The starting design is an 83-residue minibinder set against Protein yippee-like from Pentapetalae.

Target sequence: MHSVAVCFTAIFGSSFGGCRNQVSLHDDIIAKTFQGRYGRGFLFSHAMNIVVGPKEDRHLMTGLHTVADVYCGDCHEVLGWKYERAYEASQKYKEGKFILEKSKIVMENW

Starting binder: PKSPEEILEEINPELAKEAKKIAKEKAKEVLKQKGISIEKAQFKFMNYASEYFEKKGYKNFEQNSPEGNLIAKMFLEELKKQQ

Predicted complex (target, then binder):
């Protein structure tokens, strides 16, 4: 039995009750101690059913990075970002990984 | 110019002391492992450090914080030093 990470956003005016798009797996969590935009974020090794937005260079608290916002493929809500490139050697371990906001997802049994 | 350790000591001397301790210990462990990449070693260390510090009562420790950044640099420096 494995838990999945699903998009958990309210869709006002929709005939859906809310989004339940599967965007990752619980087993793909590789760190729980990251700061996102809206509180804690989880670092995931993989994400699915998402859209990666435009790449942007940003000076983060951990140095220069190229990042891209990550959107739910179904409801289009922003879920977090992807680390496209890290320019500091000490930060390269994050490359290719996804921050998904804890407030934007829930874990469900499947 | 101040080292990552010296900067962290100014911010939180207790955190810096513990970070130096675990960086040295884990660098020794990693260097015994044949074929491990620096990126994998860095990943394993930062996850270990996160758990270590939360168990020590540093609630709100975040890998992508200024303190987390300094600790990441300290580990990389230890790897180079012990090679």
């Amino acid at each position: 039995m494995h838990s999945v990470a699903v998009c958990f956003t309210a869709i006002f005016g929709s005939s859906f009750g809310g989004c339940r798009n599967q965007v990752s797996l619980h087993d793909d969590i590789i760190a729980k101690t990251f700061q996102g935009r809206y509180g804690r974020g989880f670092l995931f090794s993989h994400a699915m059913n998402i859209v990666v937005g435009p790449k942007e260079d940003r000076h983060l608290m951990t140095g220069l990075h190229t990042v891209a916002d990550v959107y739910c493929g179904d409801c289009h809500e922003v879920l977090g970002w992807k680390y496209e490139r890290a320019y500091e050697a000490s930060q390269k371990y994050k490359e290719g990984k996804f921050i998904l906001e804890k407030s934007k997802i829930v874990m469900e049994n499947w | 110019p101040k080292s990552p350790e010296e900067i962290l000591e100014e911010i939180n001397p207790e955190l810096a002391k513990e970070a130096k301790k675990i960086a040295k210990e884990k660098a020794k462990e990693v260097l015994k492992q044949k074929g491990i990449s620096i990126e994998k070693a860095q990943f394993k260390f930062m996850n270990y450090a996160s758990e270590y510090f939360e168990k020590k009562g540093y609630k709100n420790f975040e890998q992508n914080s200024p303190e987390g950044n300094l600790i990441a640099k300290m580990f990389l420096e230890e790897l180079k030093k012990q090679q």

The binder meets the target with its third and fourth helices and the loop between them. Helix 3 lies across target I30, T33 and Y93. The connecting loop follows the target loop from T33 to Q35 and reaches target R40, while helix 4 faces target M61, T62 and the helical stretch beginning at A89.

Every structure and outcome here comes from computation, and no binding has been measured. Each candidate is made from and compared with the parent sequence, meaning the best design up to that point.

## Candidate 1: F43R+E62K+L76F

In the starting binder, F43 rests against target I30 and Y93, E62 touches target Q35 and forms a salt bridge with R40, and L76 covers target A89 and S90. Together, the substitutions are predicted to be helpful, and all three enter the parent sequence.

R43 and F76 keep their predecessors' partners. K62 lies along target T33, F34 and Q35, despite the nearby positive charge of R40. Binder E39 loses target K92, and binder F61 loses its backbone hydrogen bond to target R40. Broader packing may outweigh these costs, but no single substitution can be credited.

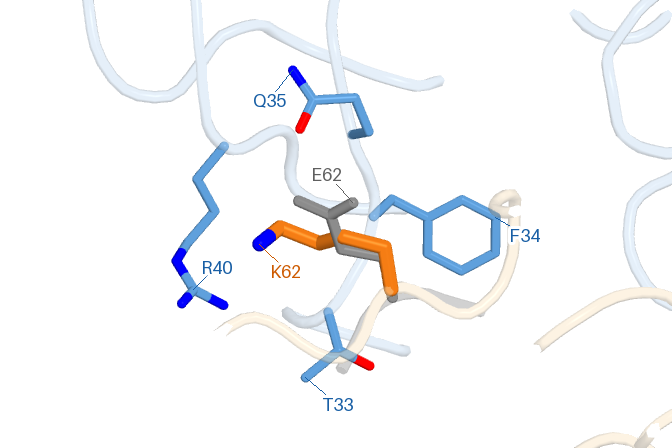
E62K beside target T33, F34, Q35 and R40, with the old side chain in gray, the new one in orange and target residues in blue. Only one of the repeated predictions is pictured each time, with dashes for its possible hydrogen bonds; the text counts only contacts that most of the models share.

## Candidate 2: K73H

Binder K73, in helix 4, only grazes target E88 and S90. With histidine here, predicted affinity falls sharply. The binder can no longer be placed reliably, a larger effect than such light contacts explain.

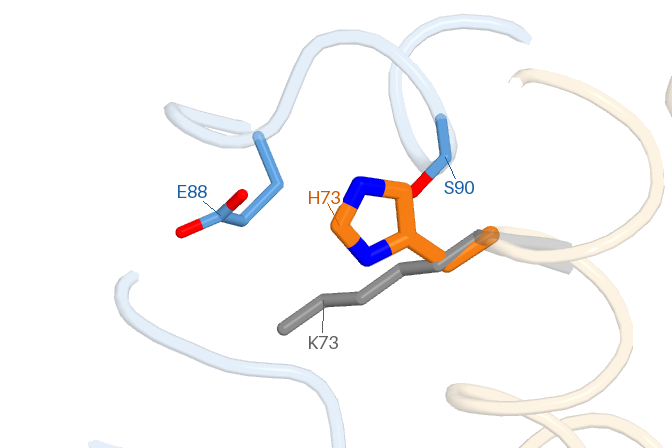
K73H laid onto the parent's pose, near target E88 and S90.

## Candidate 3: Q63Y

Binder Q63 pairs backbone to backbone with target T33, also hydrogen bonds to T33 and Y93, and leans on F34. Tyrosine is expected to hurt badly, and no dependable complex emerges. A bulky ring probably cannot reproduce the bonds by which glutamine bridges two target segments.

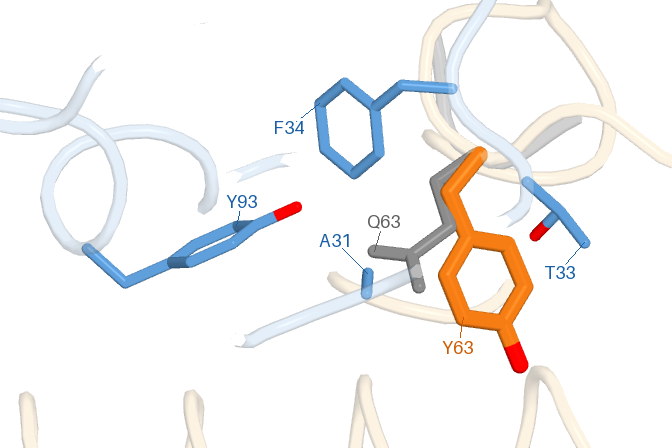
Q63Y with target A31, T33, F34 and Y93.

## Candidate 4: K62N

The binder's K62 stretches along target T33, F34 and Q35, close to R40. Predicted affinity is much lower with asparagine, and the binding arrangement becomes uncertain. The like charge is gone, but the shorter side chain likely gives up the packing supplied by lysine's methylene groups.

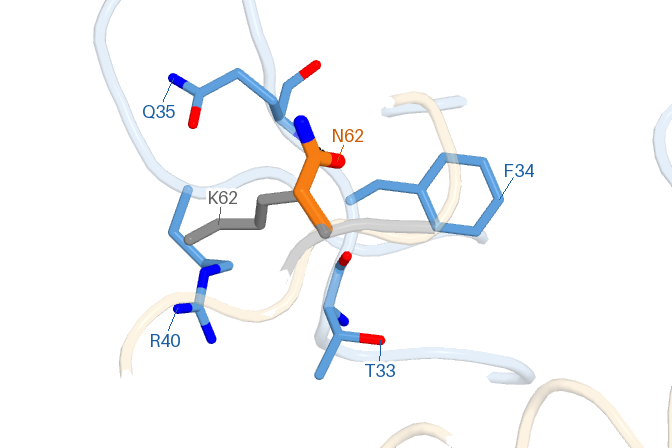
K62N with target T33, F34, Q35 and R40.

## Candidate 5: F76I

In binder helix 4, F76 covers target A89 and S90. Isoleucine is predicted to be very harmful, leaving the binder without a clear placement. Since the starting design reaches the same residues with leucine, the trouble may be isoleucine's branching next to the backbone.

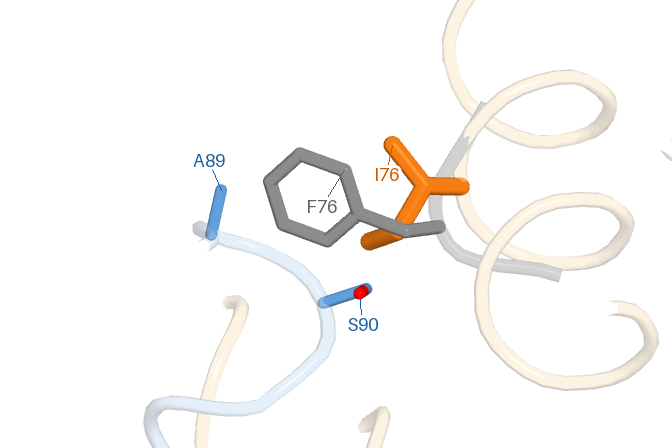
F76I opposite target A89 and S90.

## Candidate 6: E39F

In the parent sequence, E39 of helix 3 touches target Y93. Phenylalanine lowers predicted affinity greatly. There is no trustworthy structure to interpret, though a large nonpolar ring may be a poor match for an edge bordered by target K92 and E95.

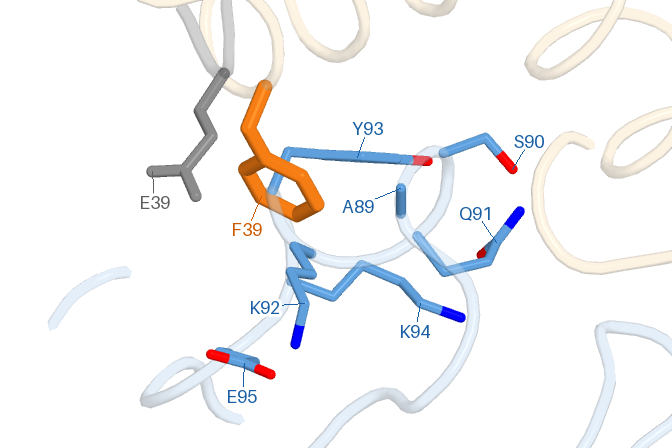
E39F laid onto the parent's pose, beside target A89 through E95.

## Candidate 7: S65A

S65, in the binder's loop, makes only glancing contact with target M61 and T62. Removing its hydroxyl is expected to hurt a great deal. A65 has no consistent target partner, and binder E39 shifts from target Y93 to K92. Serine may help shape the turn into helix 4, but the contacts alone do not explain the loss.

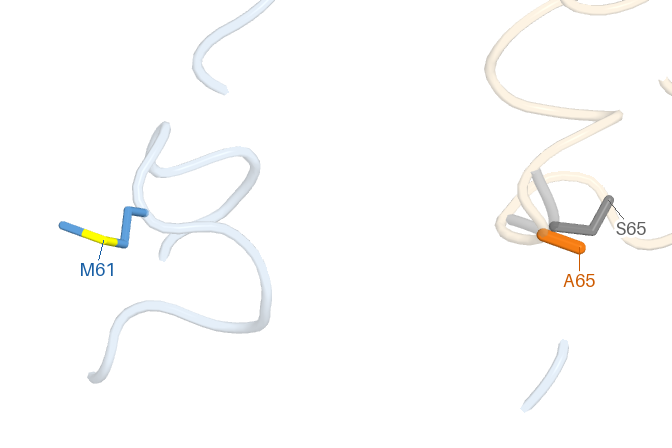
S65A near target M61.

## Candidate 8: Q42F+R43M+N47I

Along binder helix 3, Q42 touches target Y93, R43 touches target I30 and Y93, and N47 hydrogen bonds to the backbone of target I30. The combination is predicted to be strongly harmful, and the complex is poorly defined. Isoleucine's side chain cannot make that hydrogen bond, which is one possible cause among the three changes.

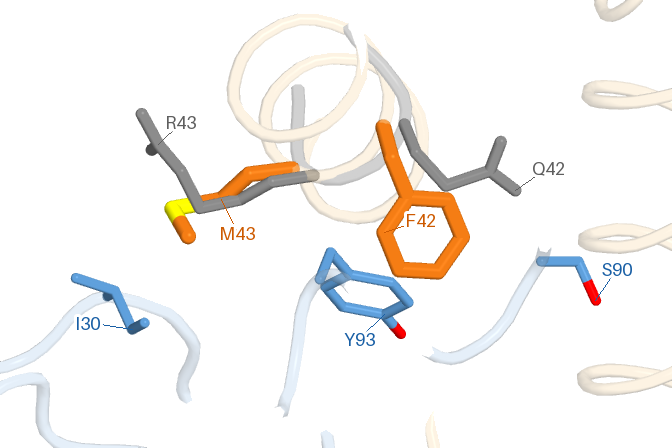
Q42F+R43M laid onto the parent's pose, with target I30, S90 and Y93.

## Candidate 9: K62I

Isoleucine replaces the binder lysine that runs beside target T33, F34 and Q35. Predicted affinity drops steeply, with no reliable binding geometry. Nonpolar character alone seems insufficient here, and a short, branched side chain may be unable to follow the target loop.

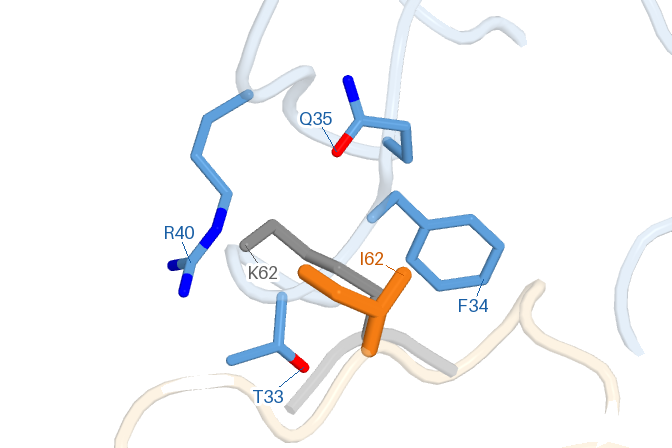
K62I with target T33, F34, Q35 and R40.

## Candidate 10: K62D+N69E+K73I

Binder K62 lines target T33 to Q35, binder N69 touches target T62 and hydrogen bonds to Q91, and binder K73 brushes target E88 and S90. Changing all three is expected to hurt severely. The binder's position is unresolved, so the cost of lost contacts cannot be separated from that of a considerably more negative surface.

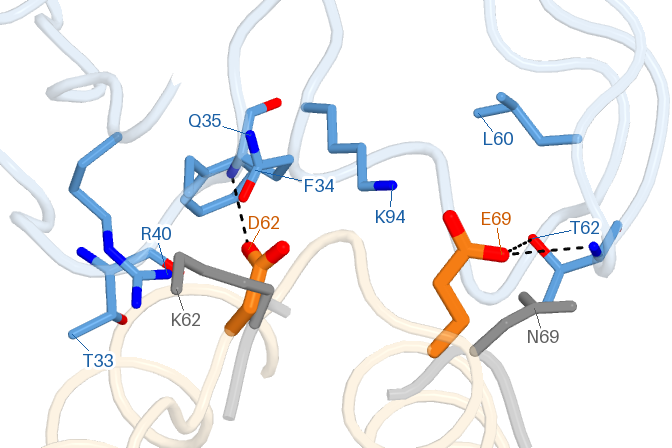
K62D+N69E with target residues including T33, Q35, R40, T62 and K94.

## Candidate 11: N69R

Binder N69 sits against target T62 and hydrogen bonds to Q91. Arginine gives a much lower predicted affinity and no convincing placement. Its long, charged side chain may be hard to accommodate between these two parts of the target.

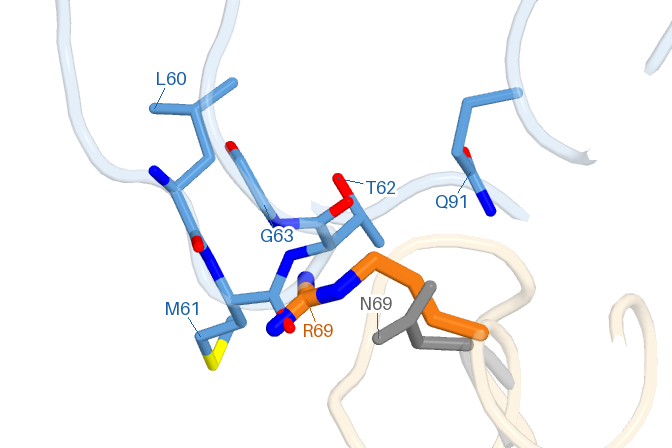
N69R laid onto the parent's pose, with target L60 through G63 and Q91.

## Candidate 12: S65T

Threonine keeps the hydroxyl of binder S65, which skims target M61 and T62, and adds a methyl group. The substitution is predicted to be harmful. T65 touches the same residues just as lightly, while binder E39 gains target K92 but nears the like charge of E95. The loss is smaller than with alanine, suggesting that the hydroxyl is useful and the added branch awkward.

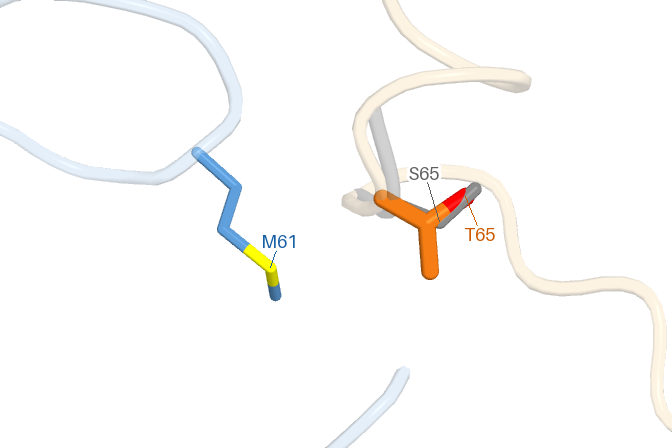
S65T near target M61.

## Candidate 13: N47D+S50A+P66L

Binder N47 hydrogen bonds to the backbone of target I30, binder S50 touches and hydrogen bonds to target T33, and binder P66 rests on target M61. Predicted affinity is far lower for this candidate.

D47 only brushes target I30 and A31, A50 meets target T33 without a hydrogen bond, and L66 scarcely reaches target M61. The lost bonds and the looser packing could each contribute.

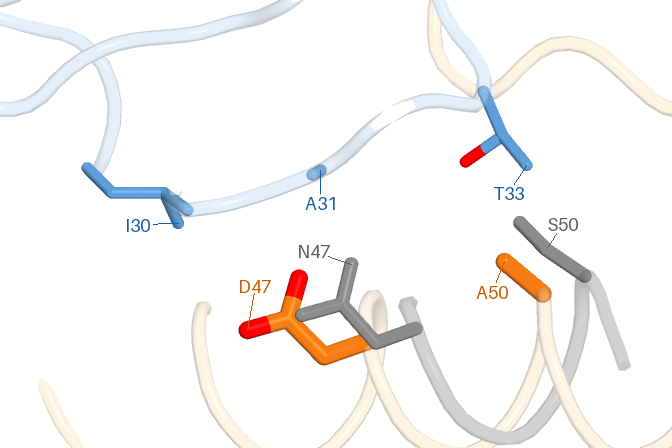
N47D+S50A with target I30, A31 and T33.

## Candidate 14: N69F

Phenylalanine replaces the amide of binder N69, which contacts target T62 and hydrogen bonds to Q91. Predicted affinity rises greatly, and N69F joins the parent sequence.

The ring fits against target T62, G63, E88 and Q91, and binder E39 regains target K92. A broad, flat side chain spanning both target segments appears to be worth more than the hydrogen bond it removes.

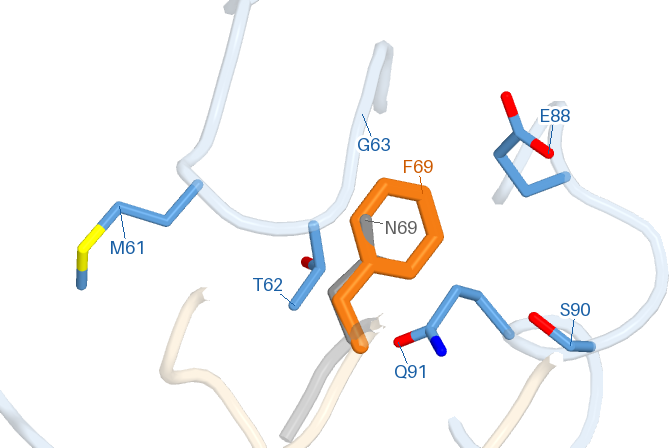
N69F with target residues including T62, G63, E88 and Q91.

## Candidate 15: K62D

Aspartate, now on its own, reverses the charge of binder K62, which lies along target T33 to Q35 near R40. It is predicted to be highly harmful.

D62 touches target Q35 and hydrogen bonds to its backbone, but loses T33 and F34 and forms no salt bridge with R40. Binder N64 leaves target Q35 to hydrogen bond with Y83 and K94. Taken with asparagine and isoleucine, this suggests that reach matters more than charge at binder position 62.

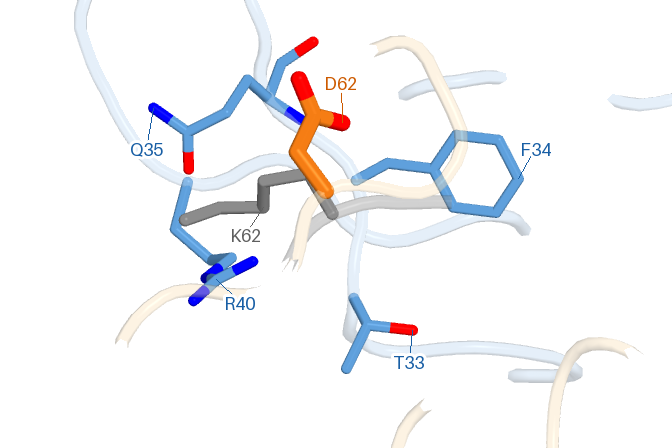
K62D with target T33, F34, Q35 and R40.

## Candidate 16: R43L

Binder R43 lies against target I30 and Y93. Leucine is expected to help, and it is carried into the parent sequence. L43 keeps both partners, and binder N47 gains contact with target A31. A compact, uncharged side chain probably suits this nonpolar patch and lets helix 3 settle more closely.

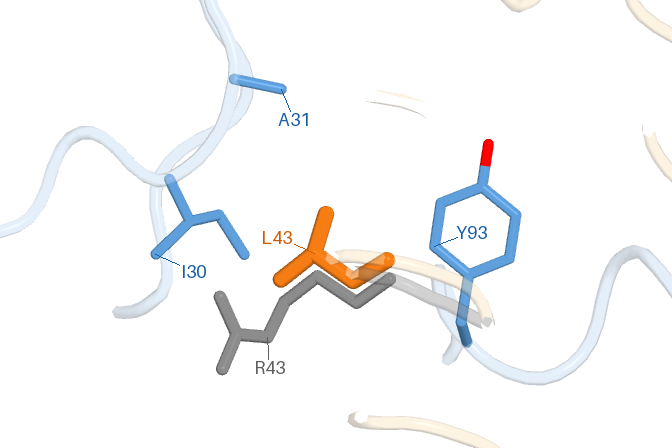
R43L with target I30, A31 and Y93.

## Candidate 17: L43Y

Tyrosine takes the place of binder L43 against target I30 and Y93. Predicted affinity falls a long way. Y43 retains only target Y93, and binder N47 loses target A31. Phenylalanine reaches both I30 and Y93 in the starting design, so the added hydroxyl or the changed surroundings may matter more than the ring itself.

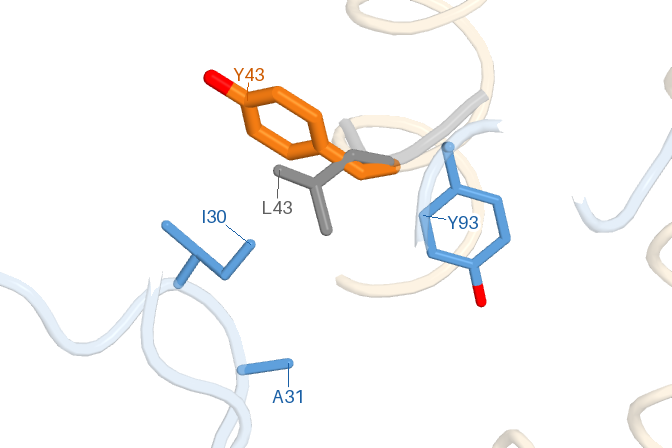
L43Y with target I30, A31 and Y93.

## Candidate 18: Q63K+F69G+F76L

Binder Q63 hydrogen bonds to target T33 and Y93, binder F69 spans target T62, G63, E88 and Q91, and binder F76 covers target A89 and S90. These substitutions are expected to hurt greatly, and the model finds no settled arrangement. Removing both rings while altering the central hydrogen bonding likely takes away too much support, though the share of each is unknown.

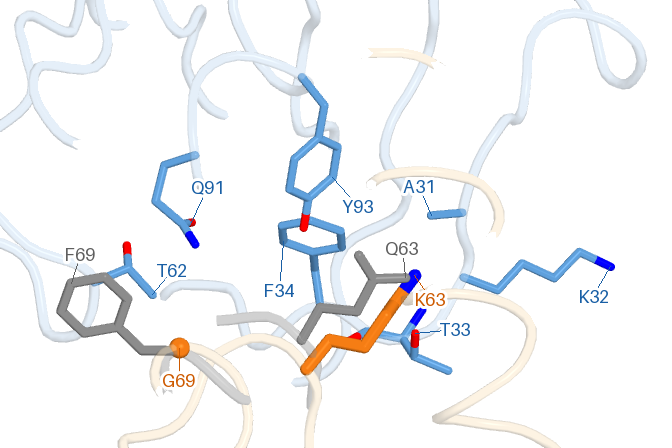
Q63K+F69G laid onto the parent's pose, with target residues including T33, F34, T62, Q91 and Y93.

## Candidate 19: N47D+Q63D+F69D

Aspartate replaces binder N47, beside target I30 and A31; binder Q63, between target T33 and Y93; and binder F69, against target T62, G63, E88 and Q91. Predicted affinity is much lower, and the binder's placement is unreliable. A plausible reason is the cost of burying several negative charges where neutral side chains had supplied hydrogen bonds and packing.

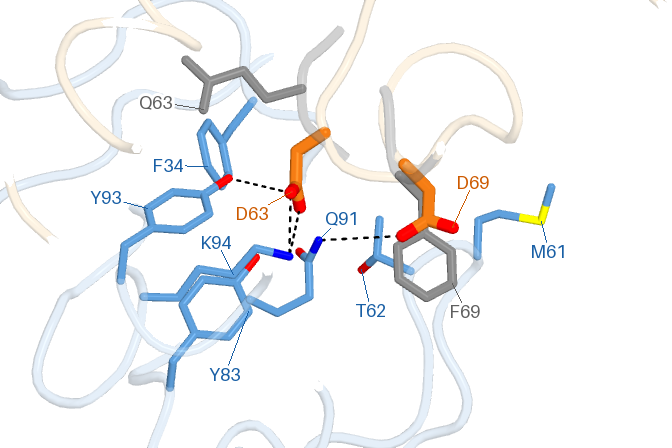
Q63D+F69D with target residues including F34, T62, Q91 and Y93.

## The resulting design

Candidate 16 is the best design overall. It differs from the start by F43L+E62K+N69F+L76F, its predicted affinity is much higher, and its interface is modelled with confidence.

Final binder: PKSPEEILEEINPELAKEAKKIAKEKAKEVLKQKGISIEKAQLKFMNYASEYFEKKGYKNFKQNSPEGFLIAKMFFEELKKQQ

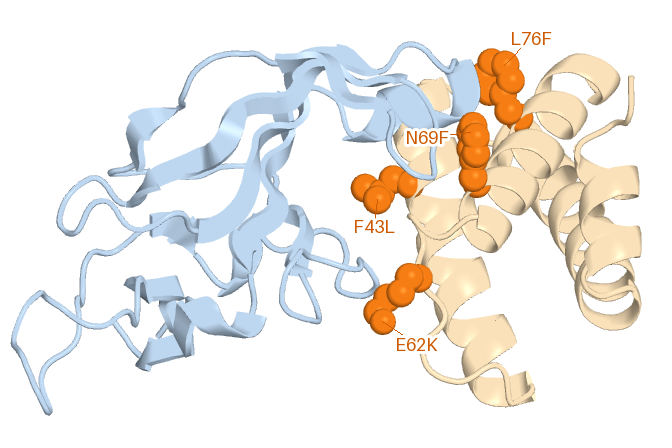
The whole final complex, with the target in pale blue, the binder in pale orange and side chains that differ from the start as orange spheres.

## What the target wants from a binder

The predictions favor nonpolar side chains of the right shape at two binder positions, each supported by a single substitution: phenylalanine at 69, across target T62, G63, E88 and Q91, and leucine at 43, against target I30 and Y93. They also favor a long, unbranched side chain such as lysine at 62, along target T33 to Q35, and phenylalanine at 76, over target A89 and S90. Those two arrive as part of a group, so their separate advantages over the starting residues are unknown.

Alongside this packing, the predictions favor keeping neutral hydrogen-bonding residues. The clearest case is binder Q63, linking target T33 and Y93. Binder N47 and S50, bonded to target I30 and T33 respectively, also appear worth keeping, as does binder P66 against target M61, although these are changed only in combinations.

On the same computed evidence, the substitutions to avoid in the binder are short or branched residues at 62, tyrosine at 43 or 63, arginine at 69, isoleucine at 76, phenylalanine at 39, and several new acids at once. Light contact does not make a position free to change: binder S65 and K73 hardly meet the target, yet every candidate that replaces either has lower predicted affinity.